# Substitutions in a nanobody designed against a phage tail assembly chaperone

The target is the phage XkdN-like tail assembly chaperone protein (TAC) from Desulfuromonas thiophila.

Target sequence: MKLQKMTQAWFDLPGDPDGAAFEIKHLRAGEIAKITEATSKRRFEFRKGESGELEPIPIFETDGAGERERVIAEAVAGWKNILDADGAPLECTAENRLRLCRELSEADFAALVLFVQDCRRKLAAEIKKQDEAREKN

Starting nanobody, numbered sequentially along the chain: QVQLAESGGGLVQPGGSLRLSCSASGGGSLLIAMGWYRQAPGKQRELVASISMLFVGVTNYADSVKGRFTISRDNVEKRVYLEMNNLKPEDTAVYYCNAEYLGADYWGQGTQVTVSS

A model of the two together, with the target as the first chain:
């Protein structure tokens, strides 16, 4: 019998009276690298070379806030017990995940980042435990 | 669908205290924050204090009320309180409860606070 590989898990939002929860998926290093690349821009600064002429030096700038938004938007695969204005379930679309990030205060967004990061660590630990169990069997 | 119930306003002498309360009821999206705004005659509505209803409960205060007003929350009951101490005539205004949900804001009907000798 082959163990089912875990790639996602549900995590309750702490203290939410309506029982809101996020489904968090495992992100591999390649997926994170794609997000970093997508939120980075290249520009050039000029400095003097050995002969005194200006030469371009590439500078890579990252959008740290944009990167954190996209990690959350990619890691959150679903949610439940969150309603729209009409009382129907609010669809967990990419647009709504980004809206959540952008409608929070800076401090609450930082807290959301930490919460999602903690969920991802717990999920990764469980995946590792299951992989070790599979190796024994 | 979300309804806000405010209480606690009134008339008080300078240096006095009042405690405002507000609760949110009804269905809505994710409750992000609650707080109090105030509006004096002829002025725009201004933030007095807010508190996040998610996670840590981060507070924010207008400079004019720091050290005198304290906002607190009860997440389970979707309720916030504003304890107003050392009240000044400048604090006279209609105080409005605000509840910020993902995608929508809701407002109370307002309660009058009057600070007069």
């Amino acid at each position: 019998m082959k163990l089912q590989k875990m790639t996602q898990a549900w995590f309750d939002l702490p203290g939410d009276p309506d029982g809101a929860a996020f489904e968090i998926k495992h992100l591999r290093a390649g997926e994170i690298a794609k997000i970093t690349e997508a939120t980075s821009k290249r520009r050039f600064e000029f400095r003097k070379g050995e002969s005194g002429e200006l030469e371009p030096i590439p500078i890579f700038e990252t959008d740290g806030a944009g990167e954190r938004e996209r990690v959350i938007a990619e890691a959150v695969a679903g949610w439940k017990n969150i309603l729209d204005a009409d009382g129907a379930p609010l669809e967990c679309t990419a647009e709504n995940r980004l809206r959540l990030c952008r409608e929070l205060s800076e401090a609450d967004f930082a807290a959301l980042v930490l919460f999602v990061q903690d969920c991802r660590r717990k999920l990764a630990a469980e995946i590792k435990k299951q992989d070790e169990a599979r190796e024994k069997n | 669908q979300v309804q806000l119930a405010e209480s606690g306003g009134g008339l008080v002498q300078p240096g006095g205290s009042l405690r405002l309360s507000c609760s949110a009821s009804g269905g809505g999206s994710l409750l992000i924050a609650m707080g109090w705004y105030r509006q004096a005659p002829g002025k725009q509505r201004e933030l007095v204090a807010s508190i996040s209803m998610l996670f840590v409960g981060v507070t924010n205060y207008a400079d004019s009320v720091k050290g005198r007003f304290t906002i607190s929350r009860d997440n389970v009951e979707k309720r916030v309180y504003l304890e107003m101490n050392n009240l000044k005539p400048e604090d006279t205004a209609v105080y409005y409860c605000n509840a910020e949900y993902l995608g929508a804001d809701y407002w109370g009907q307002g309660t009058q606070v009057t600070v007069s000798s």

All structures and binding outcomes here are computed predictions, not measurements.

Trial 1. The binder receives G28D and L30I, both in CDR1. Originally, G28 grazes target L83 and L30 rests against target L13. The variant ranks far lower than the starting design, which remains the current lead. Its placement on the target is too uncertain to read contacts from. An aspartate near target D84 and D86 could be repelled, and branching near the backbone at position 30 could disturb the loop, but the two effects cannot be separated.

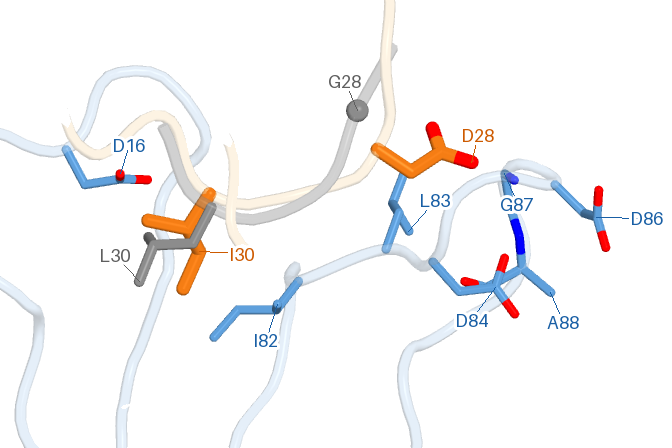
G28D and L30I, overlaid on the earlier pose near target I82, L83 and D84, with old side chains gray, new ones orange and target residues blue. The close-ups each come from a single predicted structure, whose polar contacts are dashed; the text counts only contacts that most of the models share.

Trial 2. L102M and G103E change CDR3, where L102 lies against target L90, R99 and L100, and the backbone of G103 hydrogen-bonds to target E103. The modelled interaction gets much weaker, and the pair is dropped. No reliable binding geometry emerges. The new glutamate may repel target E103, or methionine may fit less well than leucine.

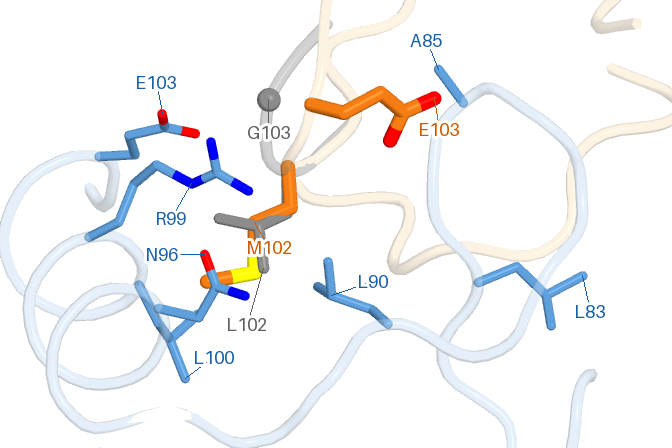
L102M and G103E, overlaid on the earlier pose beside target L90, R99, L100 and E103.

Trial 3. L102G alone removes the binder side chain that meets target L90, R99 and L100. This is predicted to be very harmful, so leucine stays. Although the complex cannot be modelled with confidence, a likely explanation is that glycine leaves a hydrophobic patch uncovered and makes CDR3 floppier.

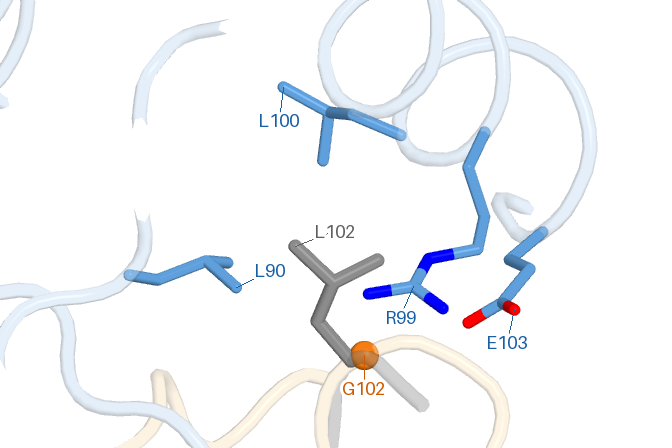
L102G, overlaid on the earlier pose near target L90, R99 and L100.

Trial 4. I32R in CDR1 is paired with F55W in CDR2. Binder I32 contacts target L104, while F55 sits among target L13, A111, L112 and F115. Together the substitutions are predicted to destabilize the complex severely, and neither is kept. With no trustworthy pose, either could be responsible: arginine brings charge to a nonpolar contact, and tryptophan may be too large for the space around position 55.

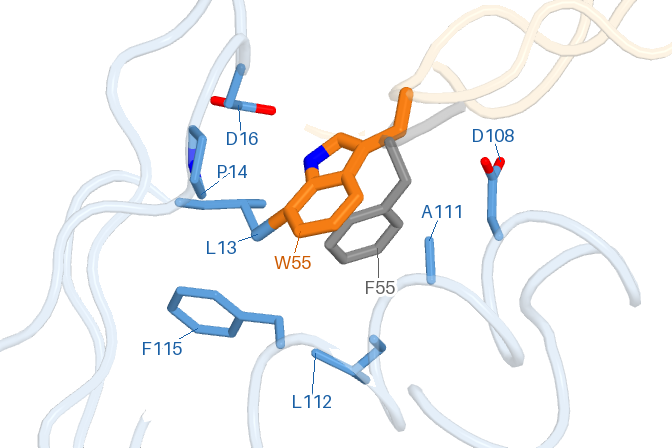
F55W with target L13, A111, L112 and F115.

Trial 5. G28I and S29M enlarge neighbouring CDR1 residues. Binder G28 only brushes target L83, whereas S29 forms a backbone-to-backbone hydrogen bond with it. The variant ranks lower and is set aside. Its docking is uncertain, but the bulkier side chains may make it harder for this loop to lie against the target's backbone.

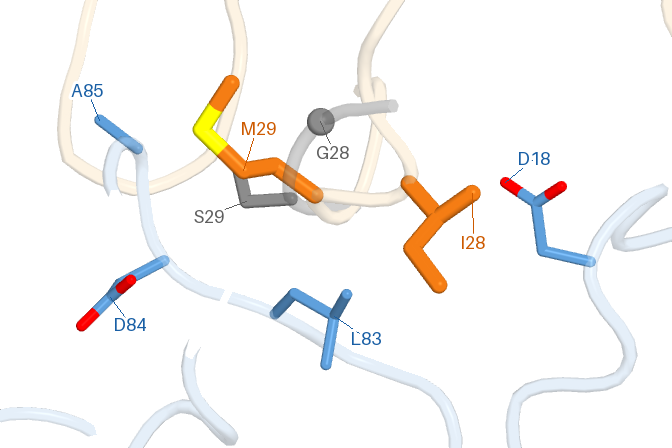
G28I and S29M near target L83, D84 and A85.

Trial 6. L102D puts a carboxylate in place of the binder leucine touching target L90, R99 and L100. The modelled interface deteriorates sharply, leaving the current lead unchanged. There is no dependable pose. Aspartate might in principle pair with target R99, but the result suggests that covering the nearby leucines matters more, and burying a charge against them is costly.

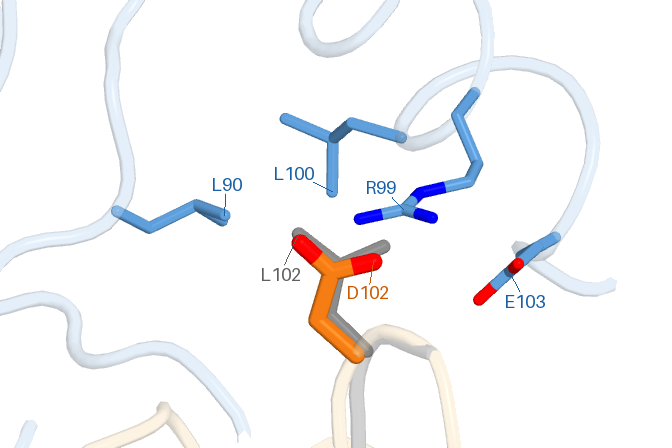
L102D, overlaid on the earlier pose beside target L90, R99 and L100.

Trial 7. G28P and I32L alter the CDR1 residues that skim target L83 and contact target L104, respectively. The modelled interface improves, and this variant becomes the current lead. P28 now lies against target D84 and A85, while L32 makes only light contact with target L100, E103 and L104. Binder F55 also gains contact with target D108. Proline may steady the loop while adding contact surface, though this trial alone cannot apportion the credit.

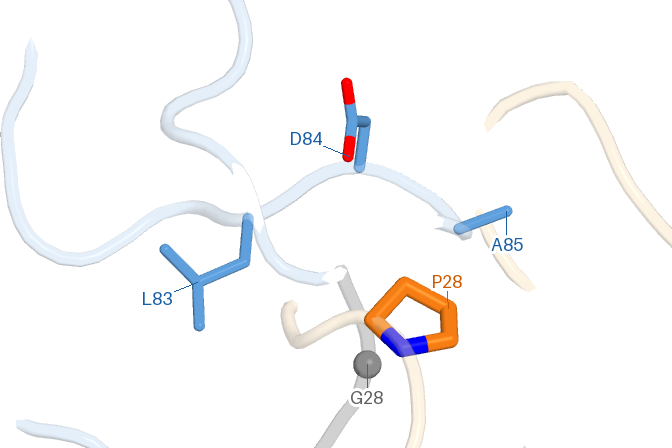
G28P beside target L83, D84 and A85.

Trial 8. L102Q replaces the binder leucine, now nestled against target R99, L100 and E103, with a neutral polar residue. It ranks far below the current lead and is discarded. The variant has no well-defined placement. Since glutamine is roughly as large as leucine and uncharged, the site appears to need hydrophobic character as well as bulk.

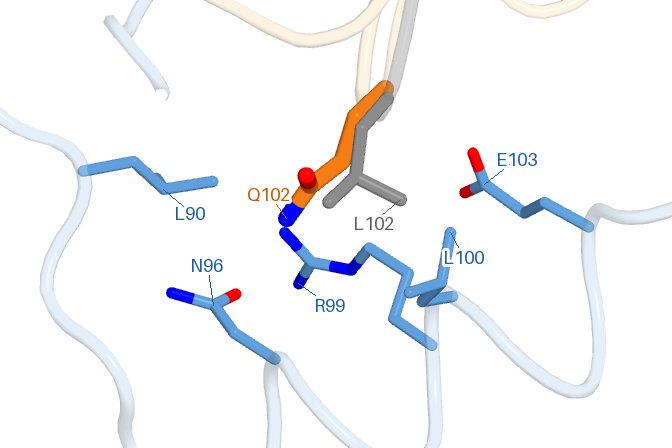
L102Q, overlaid on the earlier pose near target R99, L100 and E103.

Trial 9. P28G takes away the binder proline resting on target D84 and A85, leaving L32 in place. The modelled interaction gets weaker, so P28 is retained. The restored glycine merely grazes target L83 and D84. This reversal shows that proline contributes in its own right, probably through its ring's contacts, its rigidity or both. It does not establish whether I32L helps.

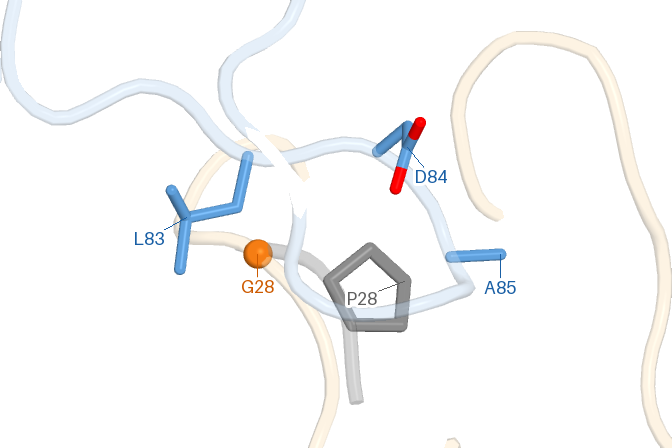
P28G beside target L83, D84 and A85.

Trial 10. Y101L changes a CDR3 tyrosine that has only marginal contact with target E103. The substitution is predicted to be helpful and joins the current lead. L101 itself only brushes target A85 and E103, and the clearer changes are in CDR1. Binder P28 leaves target D84 and A85 for D18 and L83, and takes over from S29 the backbone hydrogen bond to L83. The smaller side chain may let the binder's loops settle differently against the target.

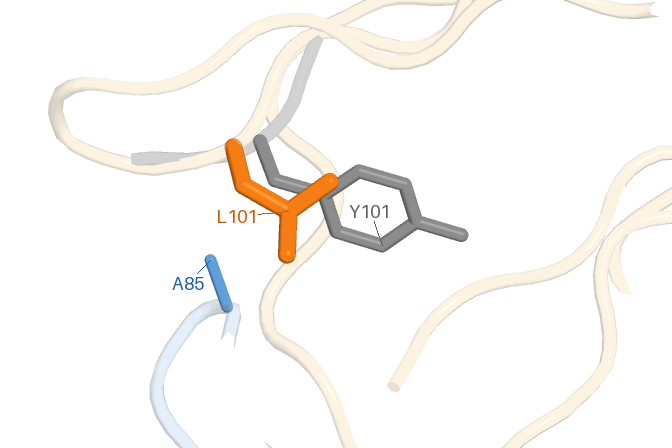
Y101L near target A85.

Trial 11. L30F in CDR1 comes with V56I in CDR2. At this stage binder L30 contacts target I82, while V56 lies against target A107 and hydrogen-bonds through its backbone to target D108. The modelled interface deteriorates greatly, and both are rejected. No credible pose is available. Each substitution keeps hydrophobic character but adds volume, so crowding at either site is plausible.

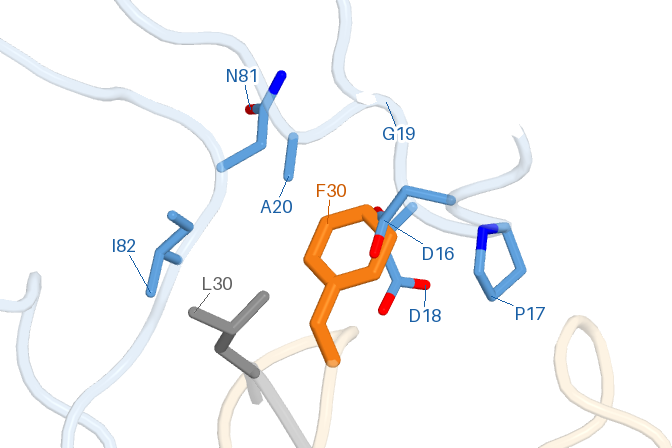
L30F, overlaid on the earlier pose near target D18, N81 and I82.

Trial 12. F55M swaps a flexible chain for the binder ring that meets target P14, D108, A111 and L112. The prediction is a strongly destabilized complex, so F55 stays. The new contacts cannot be read reliably. Methionine is also hydrophobic, which suggests that this site depends on the flat, rigid shape of phenylalanine.

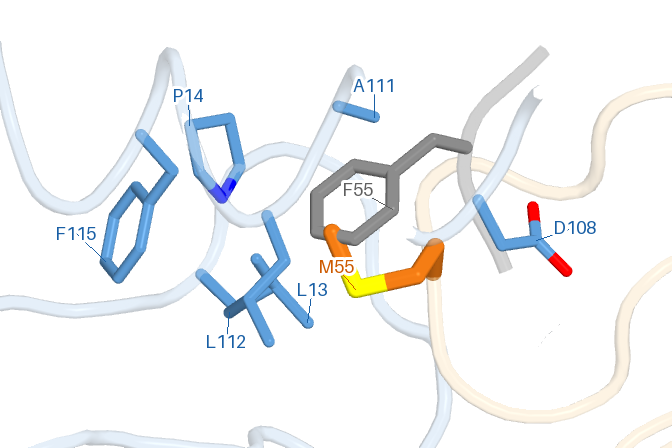
F55M with target P14, D108, A111 and L112.

Trial 13. Y106V shortens a CDR3 residue that leans on target A85 and hydrogen-bonds to its backbone. The variant ranks higher and becomes the current lead. V106 loses that bond and hardly reaches A85. However, binder V2 in the framework gains a backbone-to-backbone hydrogen bond with the same target residue, and binder L101 now sits firmly against it. Removing the ring may let these neighbours approach, so giving up a hydrogen bond can pay when other contacts replace it.

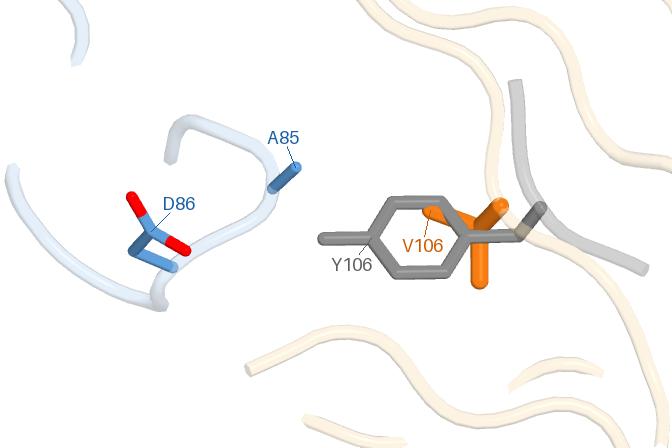
Y106V near target A85 and D86.

Trial 14. F55Y adds a hydroxyl to the binder residue that contacts target D108, A111 and L112 and makes a backbone hydrogen bond to D108. This is predicted to be highly harmful and is not carried forward. The pose is unresolved, but the hydroxyl may lack room or a partner in a largely nonpolar site. Alongside F55M, this suggests that both shape and low polarity matter.

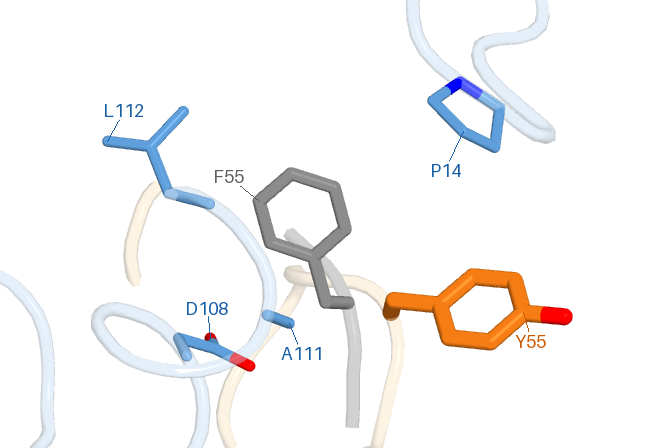
F55Y, overlaid on the earlier pose near target D108, A111 and L112.

Trial 15. L54M in CDR2 is combined with L102G in CDR3. Binder L54 rests on target L104, and L102 fits against target L90, N96, R99 and L100. The modelled interaction becomes far weaker, and the current lead stands. No convincing pose results. L102G alone ranked far lower in trial 3 and could explain this outcome, so little can be concluded about L54M.

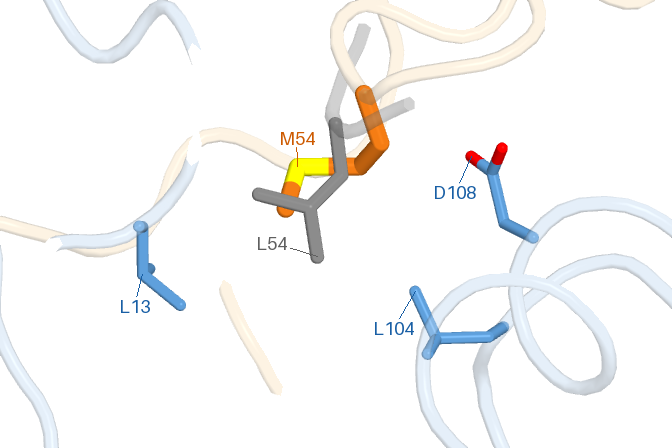
L54M, overlaid on the earlier pose near target L13, L104 and D108.

The best design overall is the one from trial 13, carrying G28P, I32L, Y101L and Y106V. It ranks far higher than the start, and its interface is predicted with moderate confidence.

Final sequence: QVQLAESGGGLVQPGGSLRLSCSASGGPSLLLAMGWYRQAPGKQRELVASISMLFVGVTNYADSVKGRFTISRDNVEKRVYLEMNNLKPEDTAVYYCNAELLGADVWGQGTQVTVSS

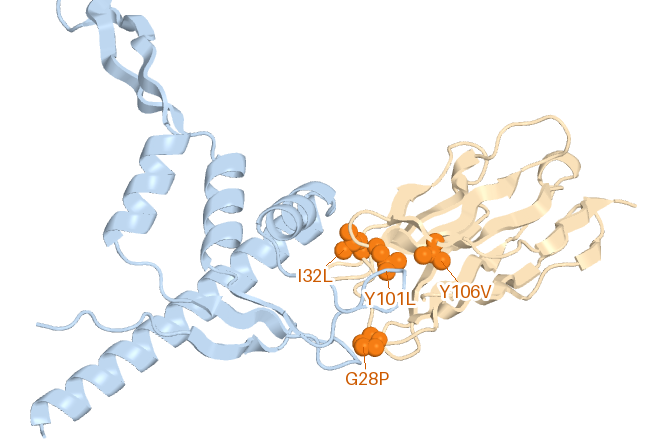
The final complex, with the target pale blue, the binder pale orange and the side chains that differ from the start as orange spheres.

Against this target, the predictions favor two hydrophobic anchors on the binder: leucine at 102, against target L90, N96, R99 and L100, and phenylalanine at 55, against target D108, A111 and L112. Along the target loop from N81 to D86, they favor proline at binder position 28, and the smaller L101 and V106 over tyrosines. These appear to let binder P28 and V2 form backbone hydrogen bonds with target L83 and A85.

Other contacts support the modelled interface but were not tested individually. Binder S52 and the backbone of V56 hydrogen-bond to target D108, the backbone of binder G103 bonds to target E103, and binder K78 forms a salt bridge with target D18. Binder L30, L32 and L54 rest against target I82, E103 and L104, respectively.

The predictions argue against glycine, aspartate or glutamine at binder position 102, methionine or tyrosine at 55, and a return to glycine at 28. Added charge at 28, 32 or 103 and extra bulk at 29, 30, 55 or 56 also call for caution, although that evidence comes mostly from paired substitutions.